# Fitting a nanobody to a prophage protein

The target is a prophage protein from Enterobacteriaceae. Its binding site centres on a largely hydrophobic strand, bordered by acidic side chains from a helix and a loop.

Target sequence: MIVPVDAERDEQGYWTHPALSGSGCESAADFHDWLSSQGLQCFVMCMCDEAPELFSVRSGGEEPDARDWMPEPPDDDGWFLGSVHDTRYGPACYWLRHIRTG

Starting nanobody: EVQLVESGGGLVQPGGSLRLSCAASGFTFRNYIMSWVRQAPGKGLEWIGRISRGGNTIYNPSLKSLVTISRDNSKNTLYLQMNSLRAEDTATYYCAKNGPNYAFSDNPLDGIDYWGQGTTVTVSS

The predicted pose of the binder on its target:
Amino acid sequence: MIVPVDAERDEQGYWTHPALSGSGCESAADFHDWLSSQGLQCFVMCMCDEAPELFSVRSGGEEPDARDWMPEPPDDDGWFLGSVHDTRYGPACYWLRHIRTG
Amino acid sequence: EVQLVESGGGLVQPGGSLRLSCAASGFTFRNYIMSWVRQAPGKGLEWIGRISRGGNTIYNPSLKSLVTISRDNSKNTLYLQMNSLRAEDTATYYCAKNGPNYAFSDNPLDGIDYWGQGTTVTVSS
């Protein structure tokens, strides 16, 4: 059972949960299959939507990183951080939650 | 079940303004990014923009000056304010819910998991 882990984000603010980094996922389809195999659901947040004030161009037109972004989970219970990572549209994070089966 | 019900469409004169509403039910509205999309007669779908949980908006650059998206999380309602309407803004306007995985694709339309029935706006003298 995958459990929450304290995120030690790097200097750019990025981090991936050990269970996900060890999964071998390379595509959205791989990730979806991994989520299913682990009984997890995912909620994606993008810095450009959640904290647009941080999504500024640094000197020389550089893309922003996640160092100042403090993402907050969805209001529902049970979400834990799965990753903070770079995308072509800026930083994003995954929130993970165990699916409760009836 | 997820339900999105648009209202406020109709006939409006060029230069006029119109506010569309979308009543949402069947999901925790306050957690999700919401989008507006339109389709003019005989044309493809055109993404208008999206609004985050906290009210931050991202717009299609070509429509940015014409529209304002807002939401009221206490009423489970999404809004689209349109100003200075032109004949080319005649379209069916759809309320759309972005899924929890909305950011996996370059195409903002790919992030939409549920659609409303649409409300028609006609801009004509």

All structures and binding effects here are computed estimates that await experimental confirmation. Numbering is sequential along each chain and follows no antibody scheme. Every mutation is in the binder, and each variant is built on and compared with the baseline, the best design so far.

## CDR3 along the target's strand

Where does the Asn101Leu variant stand relative to the starting design? Ahead of it in predicted binding. Asn101 only grazes target Cys42 and Val44, whereas leucine rests against Cys42. A nonpolar side chain probably suits this hydrophobic spot better, and Leu101 joins the baseline.

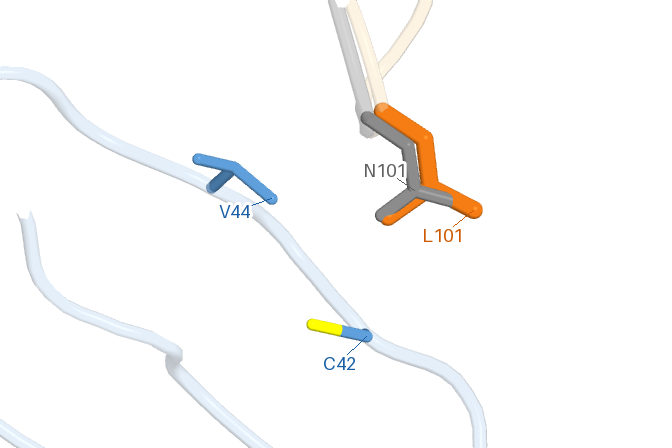
Asn101Leu beside target Cys42 and Val44, with the old side chain gray, the new one orange and target residues blue. Throughout, dashed lines are the polar contacts of just the one model drawn; the text follows the consensus of the predictions, so the two can differ.

Were the binder to carry Tyr102Val, how would it fare? On par with the baseline, by prediction. Tyrosine's hydrogen bond to target Asp49 gives way to a faint touch on target Val44, so that bond appears dispensable. Tyr102 stays.

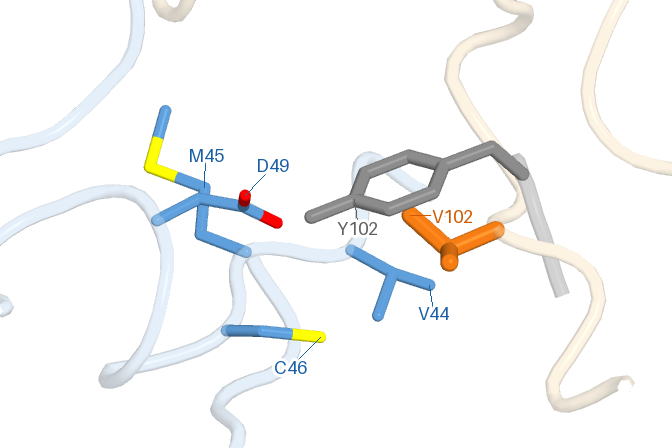
Tyr102Val with target Val44, Met45, Cys46 and Asp49.

How would Pro100Val change the interaction? It is predicted to weaken it greatly. Pro100 lies against target Phe43 and forms a backbone hydrogen bond with target Val44; with valine, the binder has no reliable placement. Proline's ring may hold the loop in shape for that pairing.

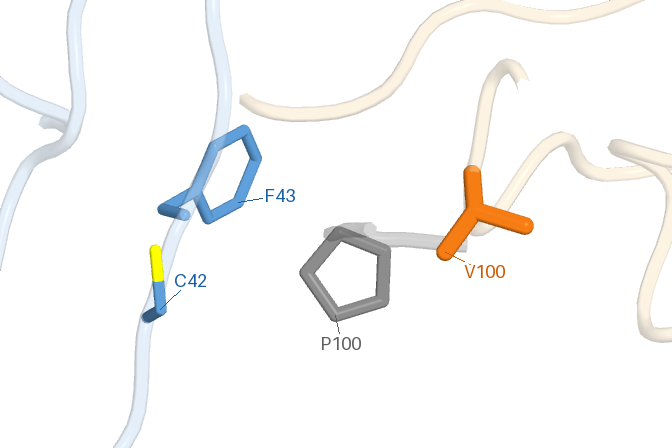
Pro100Val laid onto the earlier pose, beside target Cys42 and Phe43.

## CDR1 and the acidic border

Are Asn31Tyr and Ile33Lys together expected to enhance or reduce affinity? They are expected to reduce it sharply. In the baseline, Asn31 touches target Phe43 and Pro74 and hydrogen-bonds to Asp76 and the Asp75 backbone, while Ile33 meets target Asp49. The variant finds no dependable fit. Tyrosine may be too bulky here, but neither mutation is tested alone.

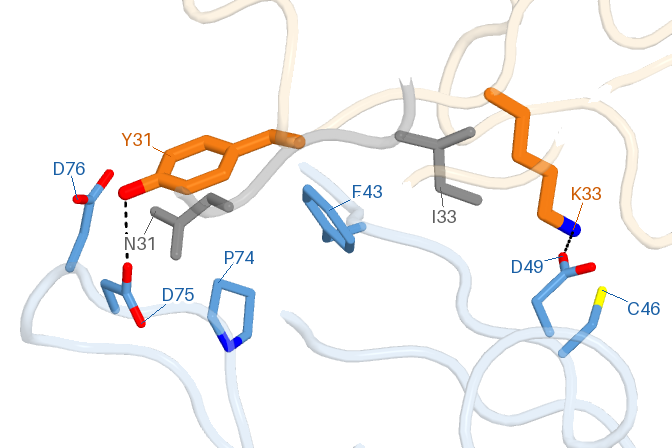
Asn31Tyr and Ile33Lys with target Phe43, Asp49, Pro74, Asp75 and Asp76.

## The middle of CDR3

Where does Ala103Pro stand against the baseline? Ahead in the predictions, so it is carried forward. Neither residue holds a steady contact with the target, although neighbouring Tyr102 now leans on target Val44. Proline restricts the backbone and may favor the loop's bound shape.

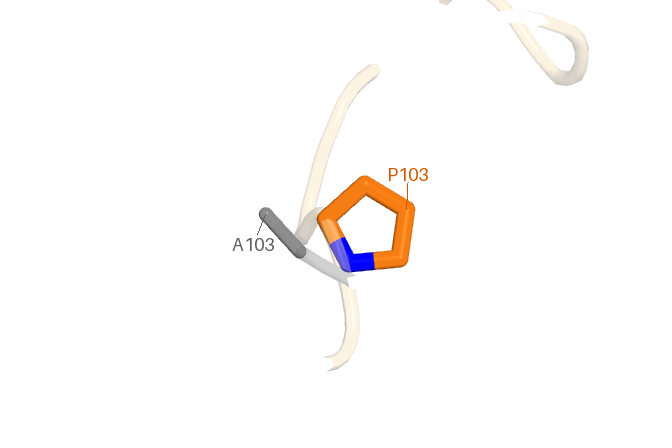
Ala103Pro, with no target residue close enough to be drawn.

## CDR2 between helix and loop

How would a binder carrying Arg53Ile fare? Far worse, the predictions say. Arg53 rests on target Met45, forms a salt bridge with Glu50 and hydrogen-bonds to the backbones of Glu72 and Pro73. Isoleucine can supply none of those polar links, which may explain why no convincing complex forms.

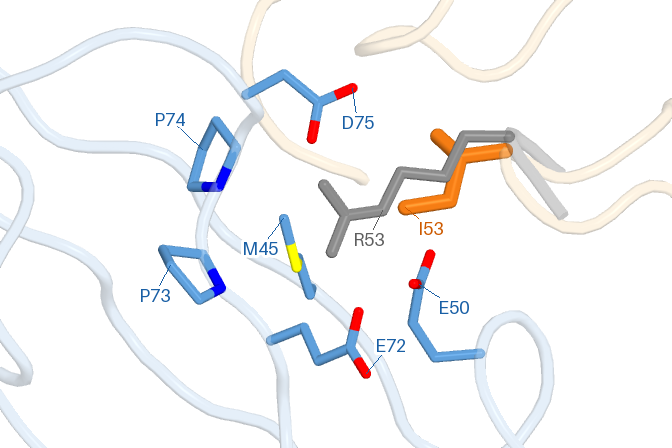
Arg53Ile laid onto the earlier pose, near target Met45, Glu50, Glu72 and Pro73.

What would Arg53Val do to the interaction? It is modelled as weakening it severely, leaving the binder's position uncertain. Valine is short and uncharged, so it presumably cannot span the target's Glu50 and loop backbone as arginine does.

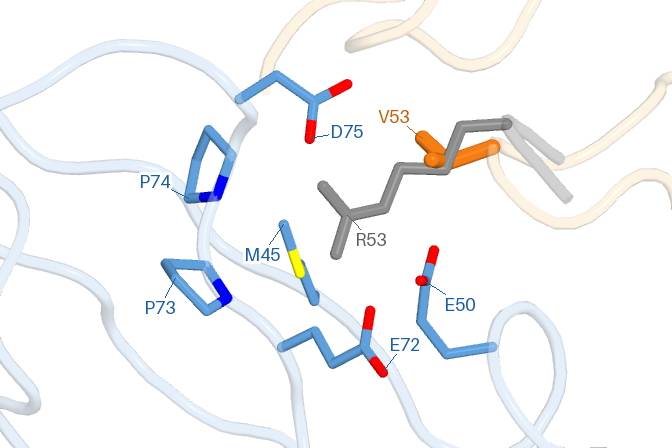
Arg53Val laid onto the earlier pose, near target Met45, Glu50, Glu72 and Pro73.

## Around target Phe43

Should we expect Pro100Tyr with Asp106Gly to raise or lower affinity? We should expect a steep fall. The pair removes both the proline on target Phe43 and the aspartate that forms a salt bridge with target Arg88 and hydrogen bonds with Tyr89. No clear binding arrangement remains, and either loss could be responsible.

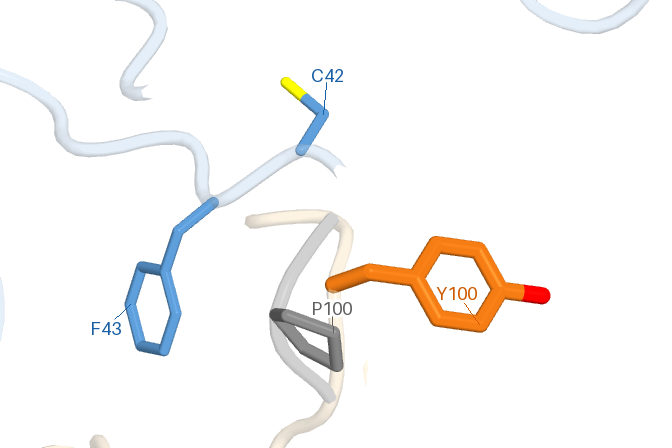
Pro100Tyr laid onto the earlier pose, beside target Cys42 and Phe43.

Where does Tyr32Asn place the binder? Far behind the baseline in predicted binding. Tyr32 in CDR1 sits against target Phe43, and with asparagine the complex is poorly defined. A small polar amide probably cannot replace the broad contact between aromatic rings.

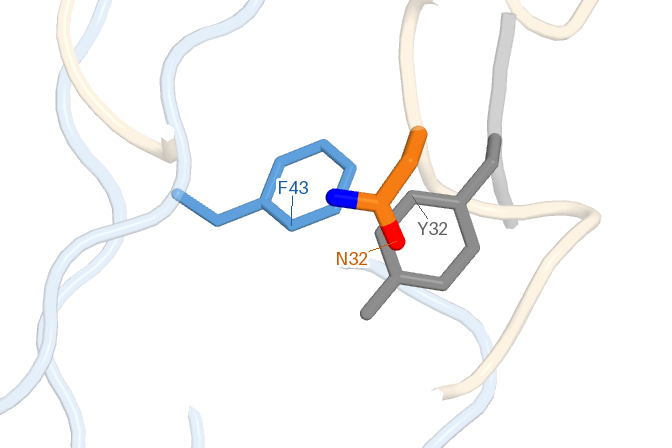
Tyr32Asn beside target Phe43.

Were the binder to carry Asn31Ala and Arg53Tyr, how would it fare? Much worse, by prediction, and without a trustworthy placement. Both original side chains hydrogen-bond to the target's acidic loop. Alanine has no polar side chain and tyrosine has no positive charge, but their shares of the loss cannot be separated.

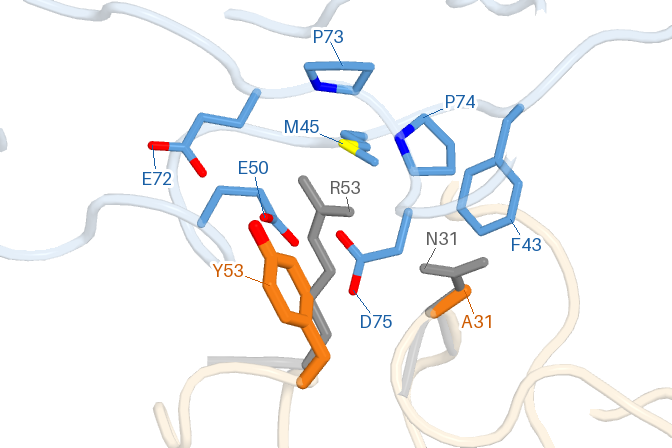
Arg53Tyr and Asn31Ala laid onto the earlier pose, with target Phe43, Met45, Glu50 and Glu72 through Asp75.

## CDR2 beside target Asp49

How would Asn56Gly alter binding? It is predicted to weaken it greatly. Asn56 hydrogen-bonds to the backbone of target Asp49 and touches Pro52, while glycine makes no lasting contact. Binder Tyr102 also lets go of Asp49, and a new backbone hydrogen bond from Ser105 to target Tyr89 apparently cannot compensate.

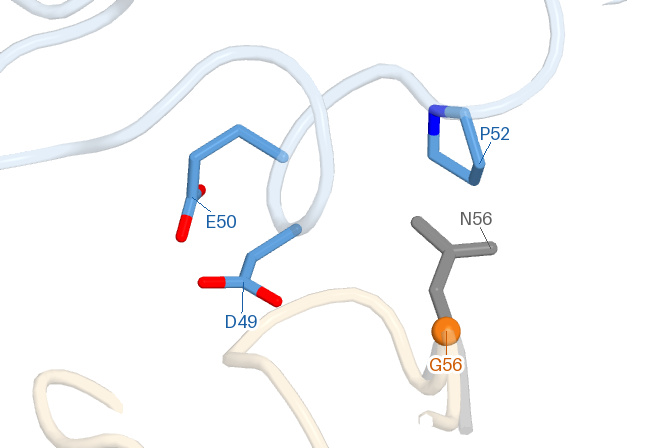
Asn56Gly with target Asp49, Glu50 and Pro52.

## From the base of CDR3 to its tip

Are Gly99Ser and Gly111Ala together expected to enhance or reduce affinity? They are expected to enhance it greatly, and both enter the baseline. Neither position steadily touches the target, before or after. Elsewhere, Asn56 gains a hydrogen bond to target Asp49 and Pro103 replaces Tyr102 against target Val44, while Ile33 leaves Asp49 and Asn56 leaves target Pro52. These exchanges hardly explain the gain. Replacing flexible glycines may steady the loop, though neither mutation can be credited alone.

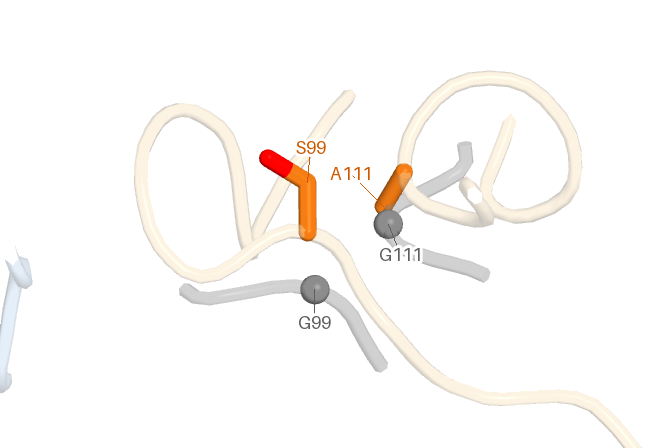
Gly99Ser and Gly111Ala, with no target residue near enough to be drawn.

Where does Ser105Thr stand relative to this baseline? About level in predicted binding, so Ser105 remains. Both side chains merely brush target Tyr89. Pro103 gains contact with target Cys46 and Asp106 loses its backbone hydrogen bond to Tyr89, with little apparent net effect.

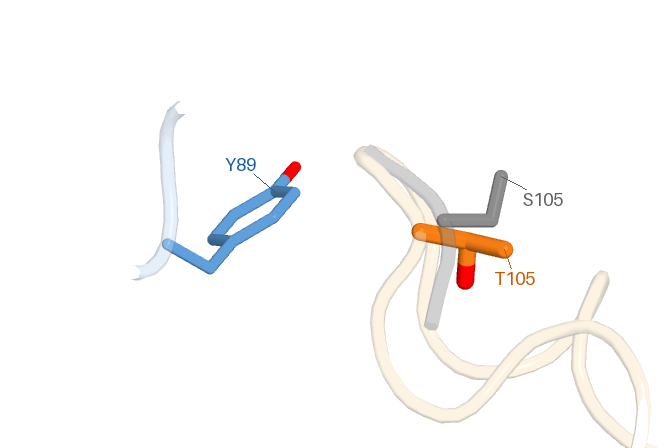
Ser105Thr beside target Tyr89.

How would the binder fare with Pro103Glu? Worse, according to the predictions. Glutamate trades proline's contact with target Val44 for hydrogen bonds to target His85 and Tyr94. Asn56 regains target Pro52 but loses a hydrogen bond to Asp49, and Asn31 no longer presses on target Asp75. The new bonds may not repay the loss of proline's rigidity and nonpolar contact.

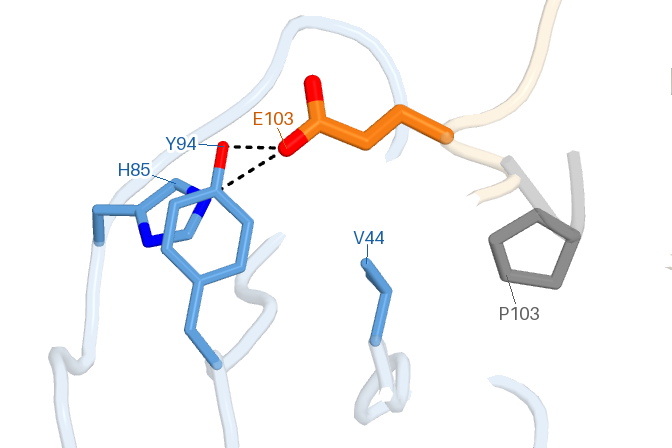
Pro103Glu with the old binder laid onto the new pose, near target Val44, His85 and Tyr94.

How would Pro100Tyr plus Ser105Pro change the interaction? They are computed to weaken it greatly. Tyr100 keeps the contact with target Phe43 and the backbone bond to Val44, and even reaches Cys42. Pro105, however, loses serine's light touch on target Tyr89, and Asp106 loses its hydrogen bonds to that residue. Removing one proline and adding another may distort CDR3, with either mutation contributing.

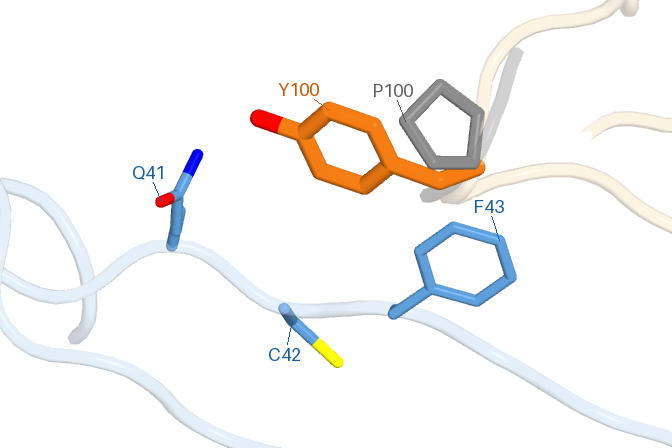
Pro100Tyr beside target Gln41, Cys42 and Phe43.

## The acidic border and the central strand

Is Thr28Tyr expected to enhance or reduce affinity? It is expected to do neither. At this CDR1 position, a hydrogen bond to target Asp76 is exchanged for contact with Asp75 and Asp76. The trade seems even, and Thr28 stays.

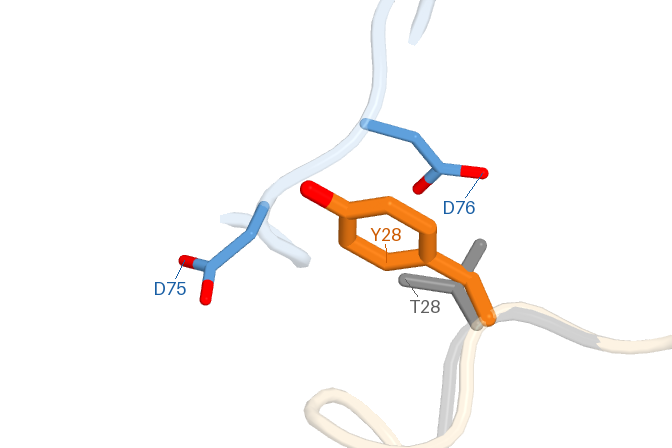
Thr28Tyr beside target Asp75 and Asp76.

Where does a variant with Arg53Gly and Pro103Ser stand? Far behind in predicted binding, with no settled position on the target. It gives up arginine's links to target Met45, Glu50 and the loop backbone, along with the proline on target Val44. Earlier variants suggest that both losses could matter.

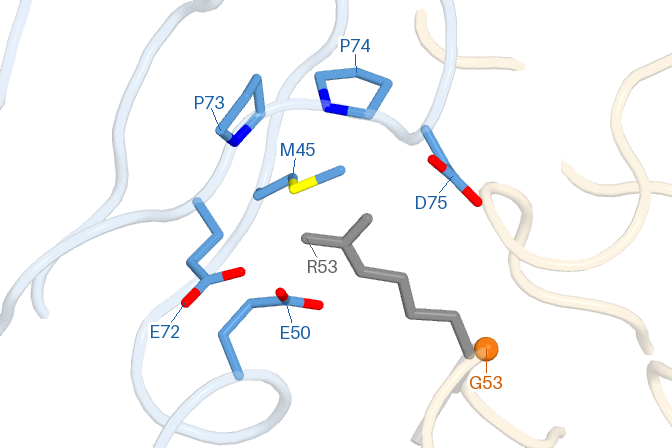
Arg53Gly laid onto the earlier pose, near target Met45, Glu50, Glu72 and Pro73.

Were the binder to carry Ser52Met and Pro100Leu, how would it fare? Far worse, by prediction. Ser52 in CDR2 nestles against target Asp49 and Pro100 pairs with the target's strand, but the variant cannot be placed reliably. Methionine may crowd the site, though losing Pro100 could be enough.

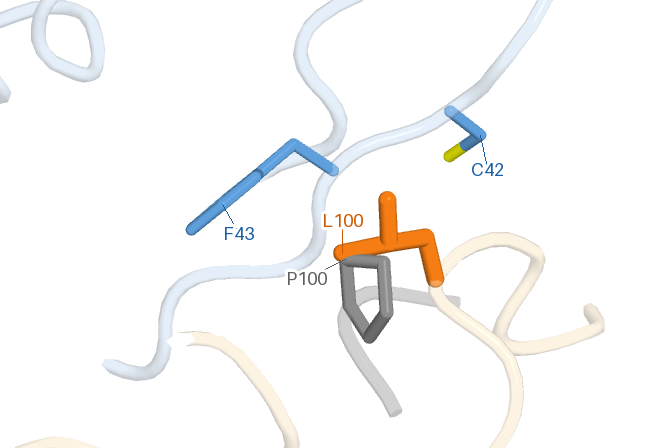
Pro100Leu beside target Cys42 and Phe43.

## The whole interface

The best design carries Gly99Ser, Asn101Leu, Ala103Pro and Gly111Ala. Its modelled interface is well defined, and it is predicted to bind far better than the start.

Its sequence: EVQLVESGGGLVQPGGSLRLSCAASGFTFRNYIMSWVRQAPGKGLEWIGRISRGGNTIYNPSLKSLVTISRDNSKNTLYLQMNSLRAEDTATYYCAKNSPLYPFSDNPLDAIDYWGQGTTVTVSS

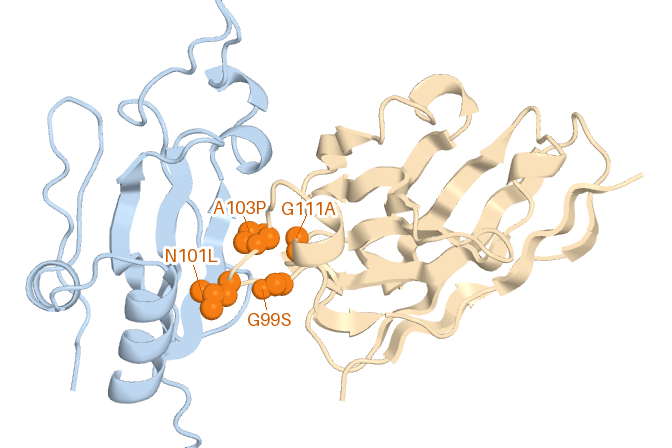
The final complex, with the target pale blue, the binder pale orange and side chains that differ from the start as orange spheres.

What, then, does this target want? Along its strand, the predictions favor nonpolar and aromatic partners: binder Tyr32 and Pro100 on Phe43, Leu101 on Cys42, and Pro103 on Val44. They also favor serine at 99 together with alanine at 111, possibly because these restrain CDR3.

At the acidic border, they favor a long, positive Arg53 and a hydrogen-bonding Asn56. Binder Asn31 at the acidic loop and Asp106 opposite target Arg88 look worth keeping, although each is changed only alongside another mutation. Binder Arg30 and Arg50 form salt bridges with target Asp75 and Asp49, and Phe104 lies against target Cys46, Cys48 and Tyr89, but no variant tests them.

Positions 28, 102 and 105 tolerate the substitutions tried. The predictions argue against replacing Pro100 or Arg53, shrinking Tyr32 or Asn56, or trading Pro103 for a glutamate, even one that adds hydrogen bonds.